Student: How does a binder grip a surface where acidic side chains surround exposed methionines? That is the problem posed by this site on a DUF2500 family protein from Bacillota.

The target sequence is: MKKEEAIIRVEATLVNKQTANYNAVEGLEDPMEMYELDFEANGKIVSFEVSIFEYQVVEVGMKGLLVYKGVDLISFGNWIKDFKMK

The starting binder, a nanobody, is: QVQLQESGGGLVQPGGSLRLSCAASGFDFQFYRFSWVRQAPGEGREWVSYIGRKSLYKYYARSVKGRFTIARDNVKNTLYLLMDSLKSDDTAVYYCARPGLKLGQPFDYDHWGQGTQVTVSS

Tutor: It has to cover greasy side chains while leaving the nearby charges with partners or water. All structures and outcomes here are computed, so experiments might show something different. Numbering runs sequentially along each chain, without an antibody scheme.

Student: In the binder's CDR2, Gly52 grazes target Glu49, while Tyr59 rests on target Met32 and Met34 and hydrogen-bonds to the Glu33 backbone. Is Gly52Arg/Tyr59Phe a better binder than the starting design?

Tutor: No, it is predicted to be poorer, and it has no reliable pose. Arginine may crowd the glycine's spot, and phenylalanine lacks the bonding hydroxyl; either could be responsible.

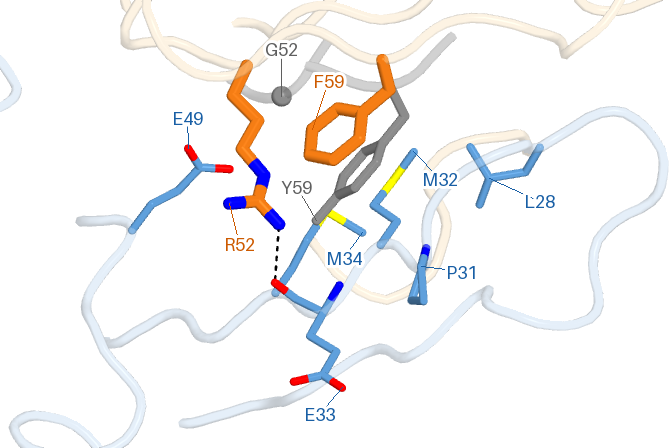
Gly52Arg/Tyr59Phe, with old side chains in gray, new ones in orange and target residues, including Met32, Glu33, Met34 and Glu49, in blue. The close-ups each come from a single predicted structure, whose polar contacts are dashed; only those that persist from model to model count as bonds in the text.

Student: Binder Tyr50 covers the same methionines, and Arg53 forms salt bridges with target Glu36 and Asp38. Is Tyr50Trp/Arg53Glu worth synthesizing for tighter binding?

Tutor: No, it is expected to bind far worse. No clear pose emerges, but glutamate facing acids is a plausible cause, as is tryptophan's bulk.

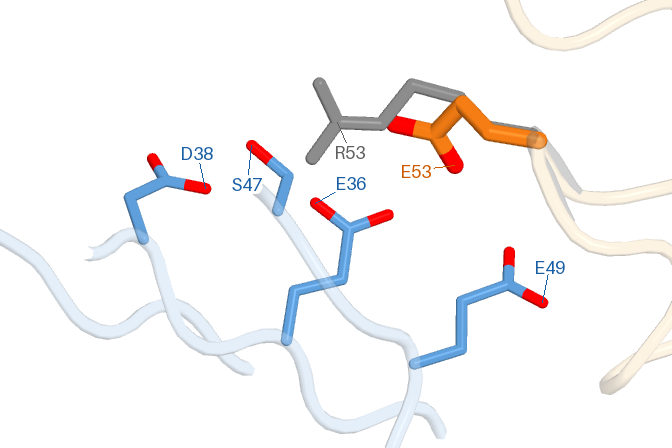
Arg53Glu laid onto the earlier design's pose, near target Glu36, Asp38 and Glu49.

Student: Leu103, in CDR3, lies against target Gln18, Thr19, Met34 and Glu36. Does Leu103Phe make the binder stickier?

Tutor: Yes, it is predicted to be stickier, and it becomes the running best. The ring keeps those neighbours and also reaches target Ala20 and Tyr35, suggesting that a broad, flat side chain suits these strands.

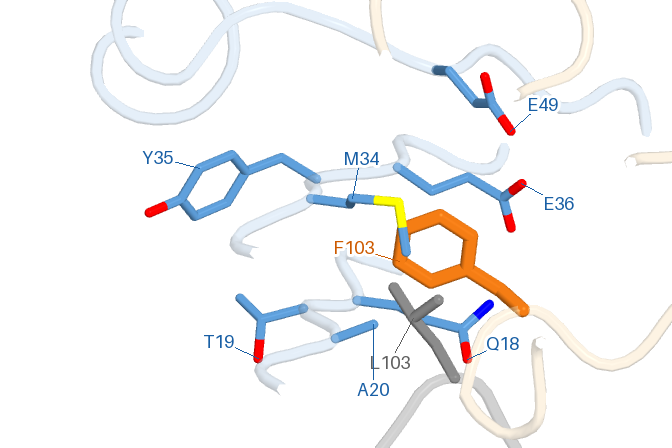
Leu103Phe among target Gln18, Thr19, Ala20, Met34, Tyr35 and Glu36.

Student: Gln30, in CDR1, hydrogen-bonds to target Glu5, while binder Arg53 and Lys54 pair with target Glu36 and Asp72. Does Gln30Arg/Arg53Lys/Lys54Arg beat the running best?

Tutor: No, it is modelled as far poorer, although each new residue forms a salt bridge. Lys53 lacks arginine's contacts with target Val71 and the Ser47 backbone, so shape may matter beyond charge, but no edit is isolated.

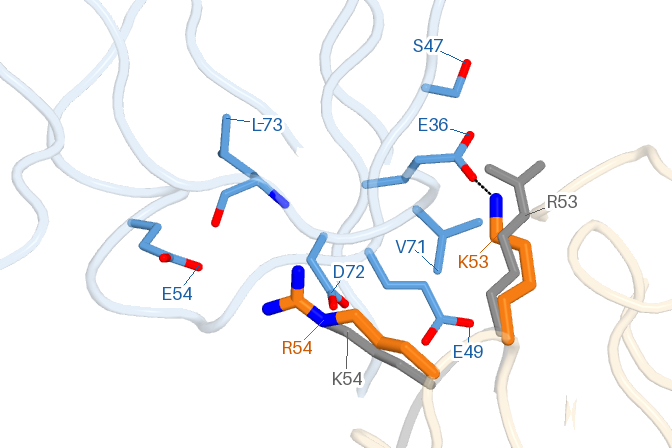
Arg53Lys/Lys54Arg near target Glu36, Ser47, Glu49 and Asp72.

Student: Binder Tyr57 sits against target Met34 and Glu49 and hydrogen-bonds to the Tyr35 and Val50 backbones. Binder Phe107 touches target Tyr22 and Met32. Is Tyr57Val/Phe107Tyr worth making?

Tutor: No, predicted binding is much worse, with no dependable pose. Valine cannot supply tyrosine's reach or hydroxyl, though the edit at 107 could also be costly.

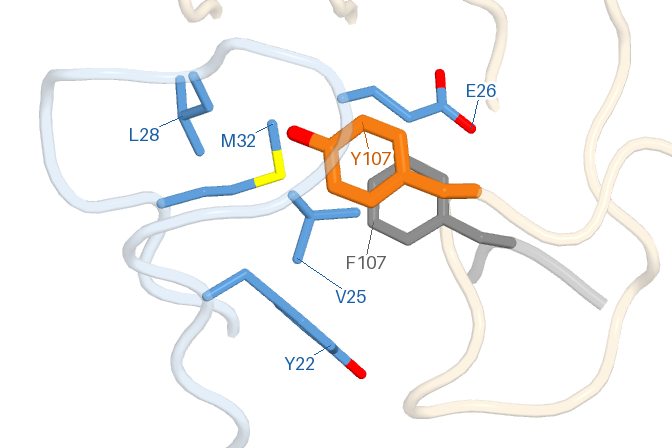
Phe107Tyr near target Tyr22, Val25 and Met32.

Student: Gln30Arg/Phe34Met/Phe103Leu changes the partner of target Glu5, alters a CDR1 residue with no lasting target contact, and removes the ring beside target Ala20. Is it stickier?

Tutor: No, it is computed to be far less sticky, and its placement is uncertain. Besides undoing the gain at 103, it may disturb the nanobody's core, where residue 34 usually points.

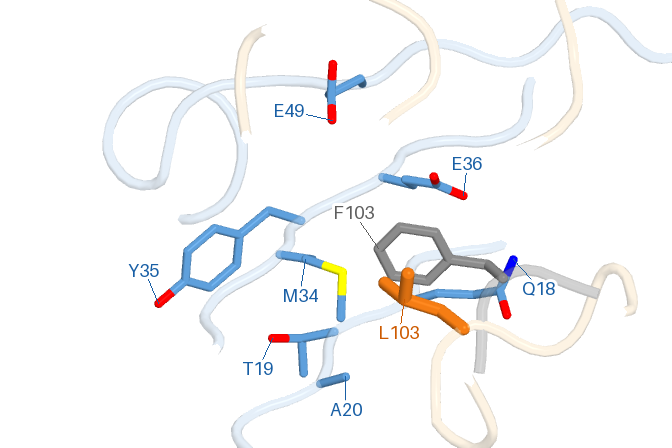
Phe103Leu beside target Gln18, Ala20, Met34 and Tyr35.

Student: The backbone of Gly104, in CDR3, hydrogen-bonds to target Tyr22. Is Gly104Val a better binder?

Tutor: No, it is predicted to be poorer. Valine keeps that bond, while binder Gln30 loses its bond to target Glu5. The local contacts do not explain the decline.

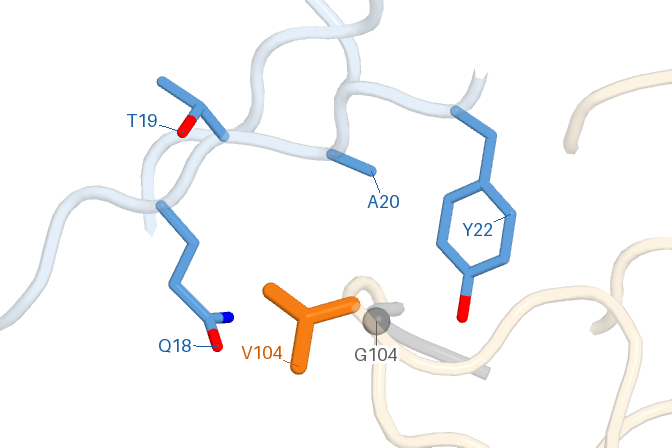
Gly104Val near target Gln18, Ala20 and Tyr22.

Student: Is Phe107Tyr alone worth synthesizing, adding a hydroxyl to the CDR3 ring that meets target Tyr22 and Met32?

Tutor: No, it is expected to bind far worse. The ring shifts to target Asn23 and Val25, and binder Pro106 loses touch with target Met34. The hydroxyl probably fits poorly in the original greasy spot.

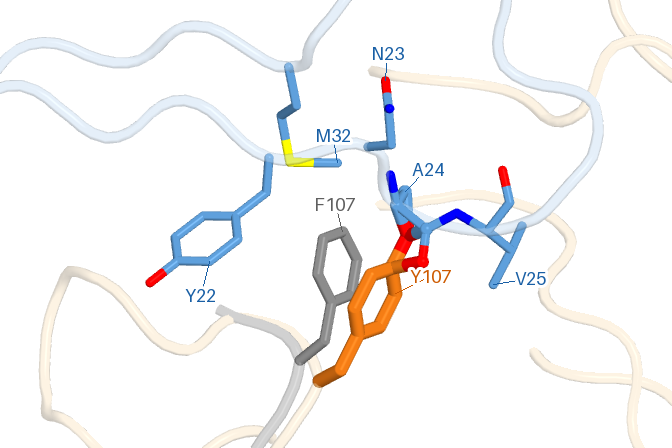
Phe107Tyr with target Tyr22, Asn23, Val25 and Met32.

Student: Leu56, in CDR2, leans on target Val50. Does Leu56Arg make the binder stickier?

Tutor: No, less sticky in the predictions. Arginine only brushes target Glu54, and binder Arg53 and Tyr57 lose some contacts. It seems to give up useful packing without gaining a salt bridge.

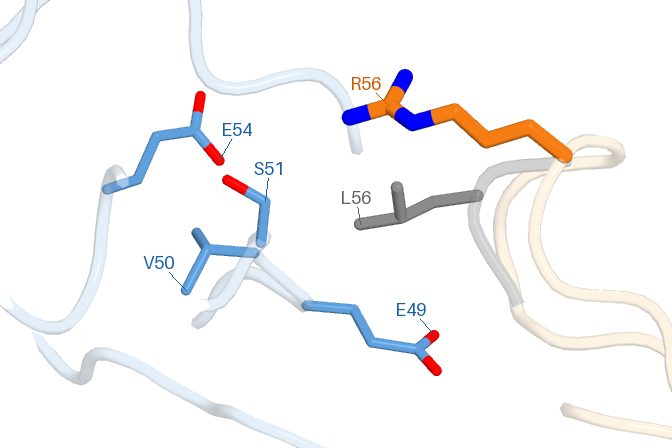
Leu56Arg near target Val50 and Glu54.

Student: Binder Gln30 touches target Val71 as well as Glu5. Does Gln30Tyr improve on the running best?

Tutor: No, it is modelled as far poorer. Tyrosine lies on target Gly70 and Val71 and hydrogen-bonds to Asp72 and the Lys69 backbone. However, binder Lys54 loses its bridge to Asp72, and binder Tyr50 leaves target Met34. Accommodating the ring may unsettle more valuable contacts.

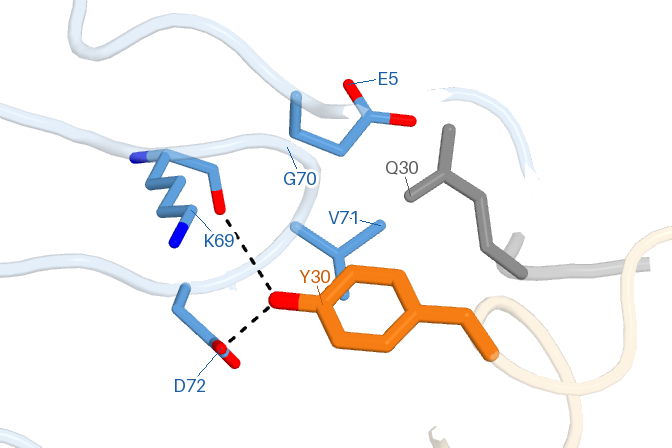
Gln30Tyr with target Glu5, Lys69, Gly70, Val71 and Asp72.

Student: Gly104Ile puts a bulky side chain on the CDR3 glycine whose backbone bonds to target Tyr22. Is it worth synthesizing?

Tutor: Probably not; predicted binding looks unchanged, so glycine stays. Isoleucine gives up that bond and rests against target Gln18. The new packing may offset the loss, though it is unclear why valine, which keeps the bond, fares worse.

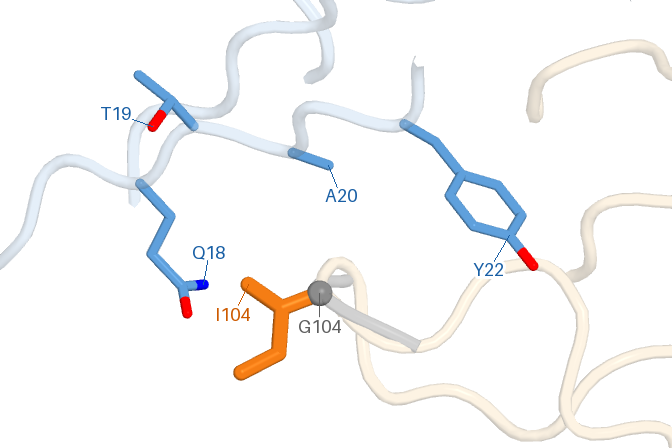
Gly104Ile near target Gln18, Thr19, Ala20 and Tyr22.

Student: Tyr59Asp replaces the CDR2 ring that covers target Met32 and Met34 and bonds to the Glu33 backbone. Does it make the binder stickier?

Tutor: No, predicted binding falls sharply. Aspartate touches target Leu28 and Met32 but loses Met34 and the backbone bond. A short carboxylate is probably poor cover for methionines, especially amid acids.

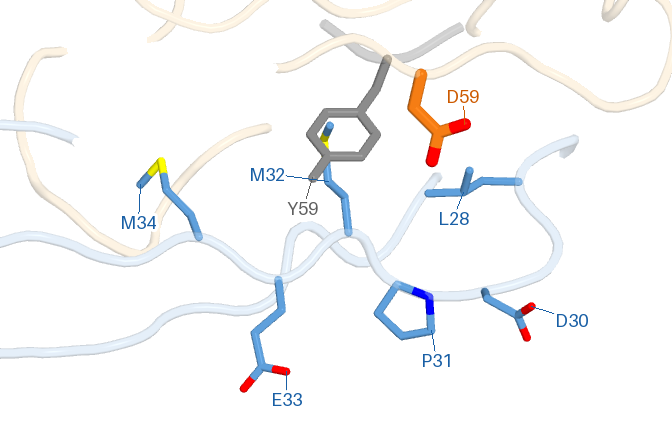
Tyr59Asp near target Leu28, Met32, Glu33 and Met34.

Student: Tyr59Ile/Gln105Val/Phe107Asn replaces binder rings that meet target Met32, along with a glutamine that skims target Tyr22. Is it a better binder?

Tutor: No, it is computed to be much poorer. Ile59 touches target Tyr22 and Met32, Asn107 hydrogen-bonds to Tyr22, and Val105 has no lasting partner. Lost aromatic cover is a likely cause, though the edits cannot be separated.

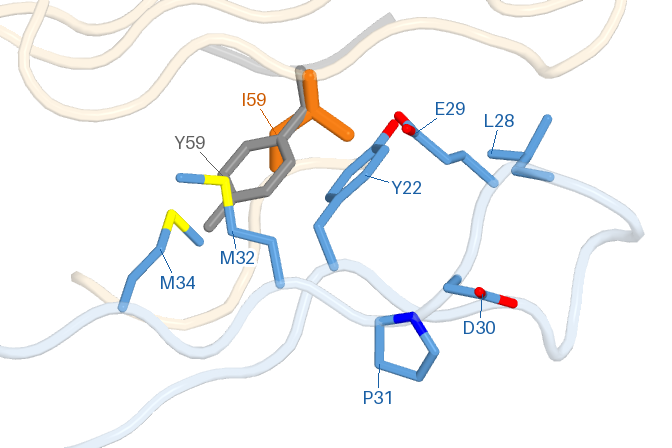
Tyr59Ile near target Tyr22, Met32 and Met34.

Student: Binder Lys54 pairs with target Asp72, and binder Phe103 spans the strands carrying target Ala20 and Met34. Is Lys54Ser/Phe103Leu worth making?

Tutor: No, it is predicted to bind worse. Ser54 trades the bridge for hydrogen bonding to target Glu49 and contact with Val71. Leucine reaches the same residues as phenylalanine here, so any advantage of the ring may lie in how closely it fits. Either edit could account for the decline.

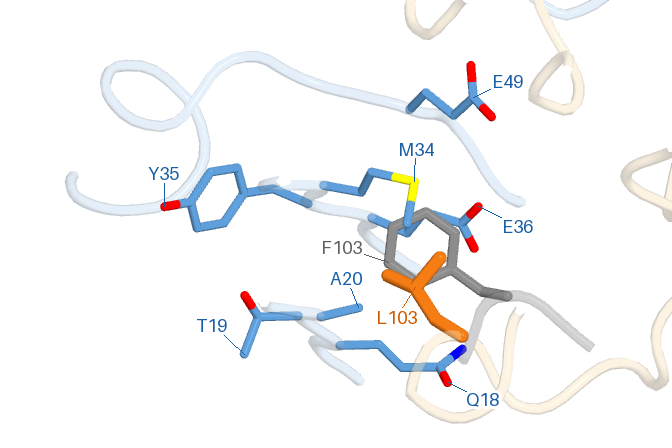
Phe103Leu among target Gln18, Thr19, Ala20, Met34, Tyr35 and Glu36.

Student: Arg53Val/Phe103Tyr changes the CDR2 arginine that meets target Glu36, Glu49 and Val71, and adds a hydroxyl to the ring over target Met34. Is it stickier?

Tutor: No, it is expected to be far less sticky, and it settles into no trustworthy pose. Valine cannot pair with an acid, and the hydroxyl may lack room against the strands, but neither cause is established.

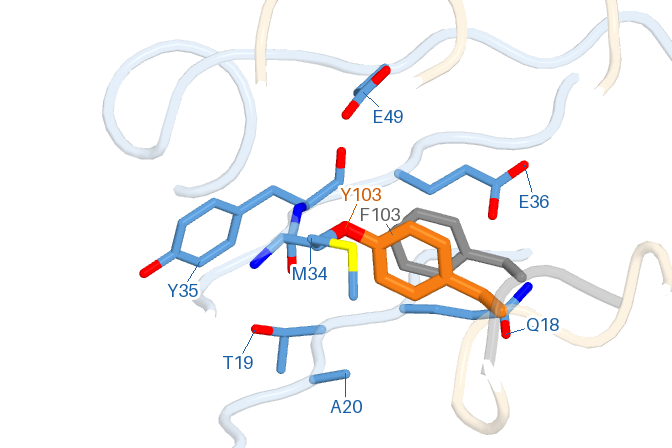
Phe103Tyr near target Gln18, Met34, Glu36 and Glu49.

Student: Binder Tyr57 and Phe103 both lie on target Met34, with Tyr57 also bonding to the target's backbone. Does Tyr57His/Phe103Asn bind better than the running best?

Tutor: No, it is modelled as far poorer, with a pose too uncertain to read. Both replacements are smaller and more polar, which would plausibly leave the methionine less well covered.

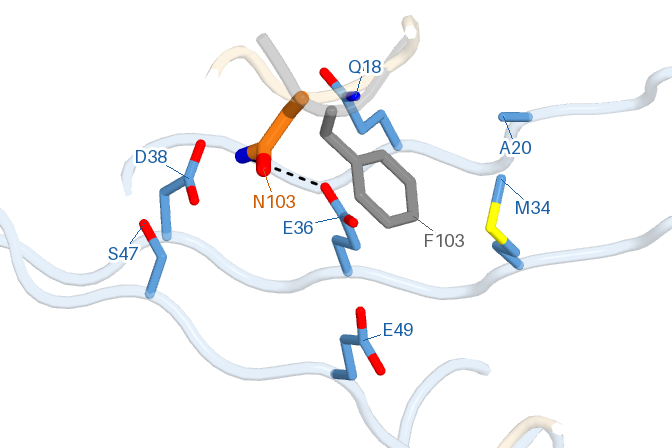
Phe103Asn near target Gln18, Ala20, Met34 and Glu36.

Student: Binder Gln30 meets target Glu5 and Val71, binder Tyr57 meets target Met34 and Glu49, and Pro106 in CDR3 meets target Tyr22 and Met34. Is Gln30Tyr/Tyr57Glu/Pro106Val worth synthesizing?

Tutor: No, it is predicted to bind worse. Tyr30 lies on target Gly70 and Val71, and Val106 keeps proline's neighbours. Glu57 loses tyrosine's packing and backbone bonds and puts a negative charge close to target Glu49. Repulsion may contribute, but the contacts do not explain why the decline is milder than with Gln30Tyr alone.

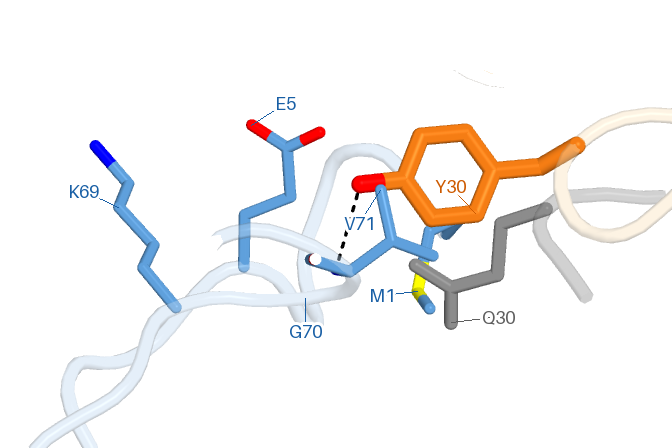
Gln30Tyr near target Glu5, Lys69, Gly70 and Val71.

Student: In CDR3, Gly104 bonds to target Tyr22 through its backbone, and Gln105 only just reaches the same residue. Does Gly104Ser/Gln105Glu make the binder stickier?

Tutor: Yes, it is computed to be stickier, and both edits join Phe103 in the running best. Ser104 merely grazes target Thr19 and Ala20, and Glu105 holds no consistent contact, so direct interactions do not explain the gain. The pair might favor a useful loop shape, but neither edit can take the credit alone.

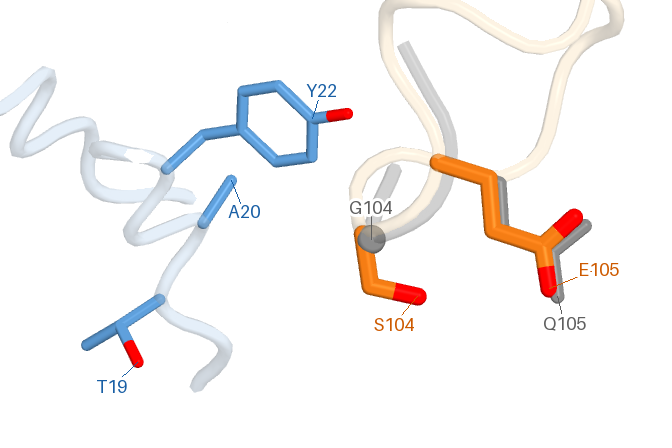
Gly104Ser/Gln105Glu near target Thr19, Ala20 and Tyr22.

Student: Binder Lys54 still bridges to target Asp72, while Lys58 in CDR2 and Asp108 in CDR3 have no regular partner on the target. Is Lys54Thr/Lys58Ile/Asp108Glu a better binder than the running best?

Tutor: Yes, it is predicted to be better, and these edits are carried forward. Thr54 rests on target Val71, while Ile58 and Glu108 make no sustained contact. The bridge to Asp72 goes, as do those from binder Arg33 to target Glu36 and Glu49. Exposed salt bridges compete with water and may be worth little here, and the branched residues might steady CDR2, but which edit helps is unresolved.

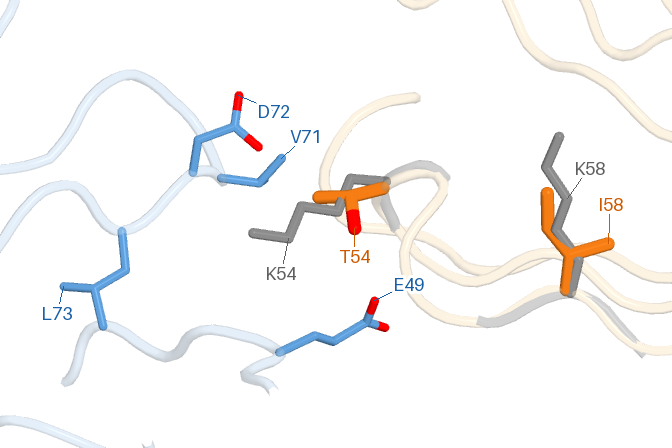
Lys54Thr/Lys58Ile with target Glu49, Val71, Asp72 and Leu73.

Student: Which design is best overall?

Tutor: That last variant, which carries Lys54Thr/Lys58Ile/Leu103Phe/Gly104Ser/Gln105Glu/Asp108Glu. It is predicted to bind far better than the starting nanobody, and its interface is modelled with confidence.

Its sequence is: QVQLQESGGGLVQPGGSLRLSCAASGFDFQFYRFSWVRQAPGEGREWVSYIGRTSLYIYYARSVKGRFTIARDNVKNTLYLLMDSLKSDDTAVYYCARPGLKFSEPFEYDHWGQGTQVTVSS

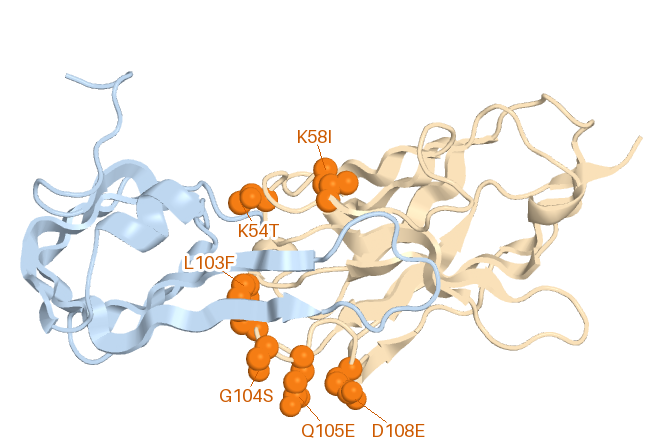
The whole final complex, with the target in pale blue, the binder in pale orange and the side chains that differ from the start as orange spheres.

Student: So what does this target want from a binder?

Tutor: The predictions favor aromatic cover for target Met32 and Met34, supplied by binder Tyr50, Tyr57, Tyr59, Phe103 and Phe107. Tyrosine suits 57 and 59, where it also bonds to the target's backbone, whereas phenylalanine beats tyrosine at 107 and leucine at 103. They also favor keeping binder Arg53 against target Glu36 and Glu49, although 50, 53 and 57 only ever change alongside other positions.

Around that centre, they favor binder Leu56 on target Val50 and binder Gln30 at target Glu5. The framework's Trp47, Tyr60, Arg62 and Lys65 hold the target loop from Val25 to Asp30, but no variant tests them. On the binder, Ser104 with Glu105, and Thr54 with Ile58 and Glu108, are favored as groups.

The predictions go against variants with acids at 53, 57 or 59, with small or polar replacements for the central rings, or with tyrosine at 30. They also give no support to adding arginine simply because the target is acidic.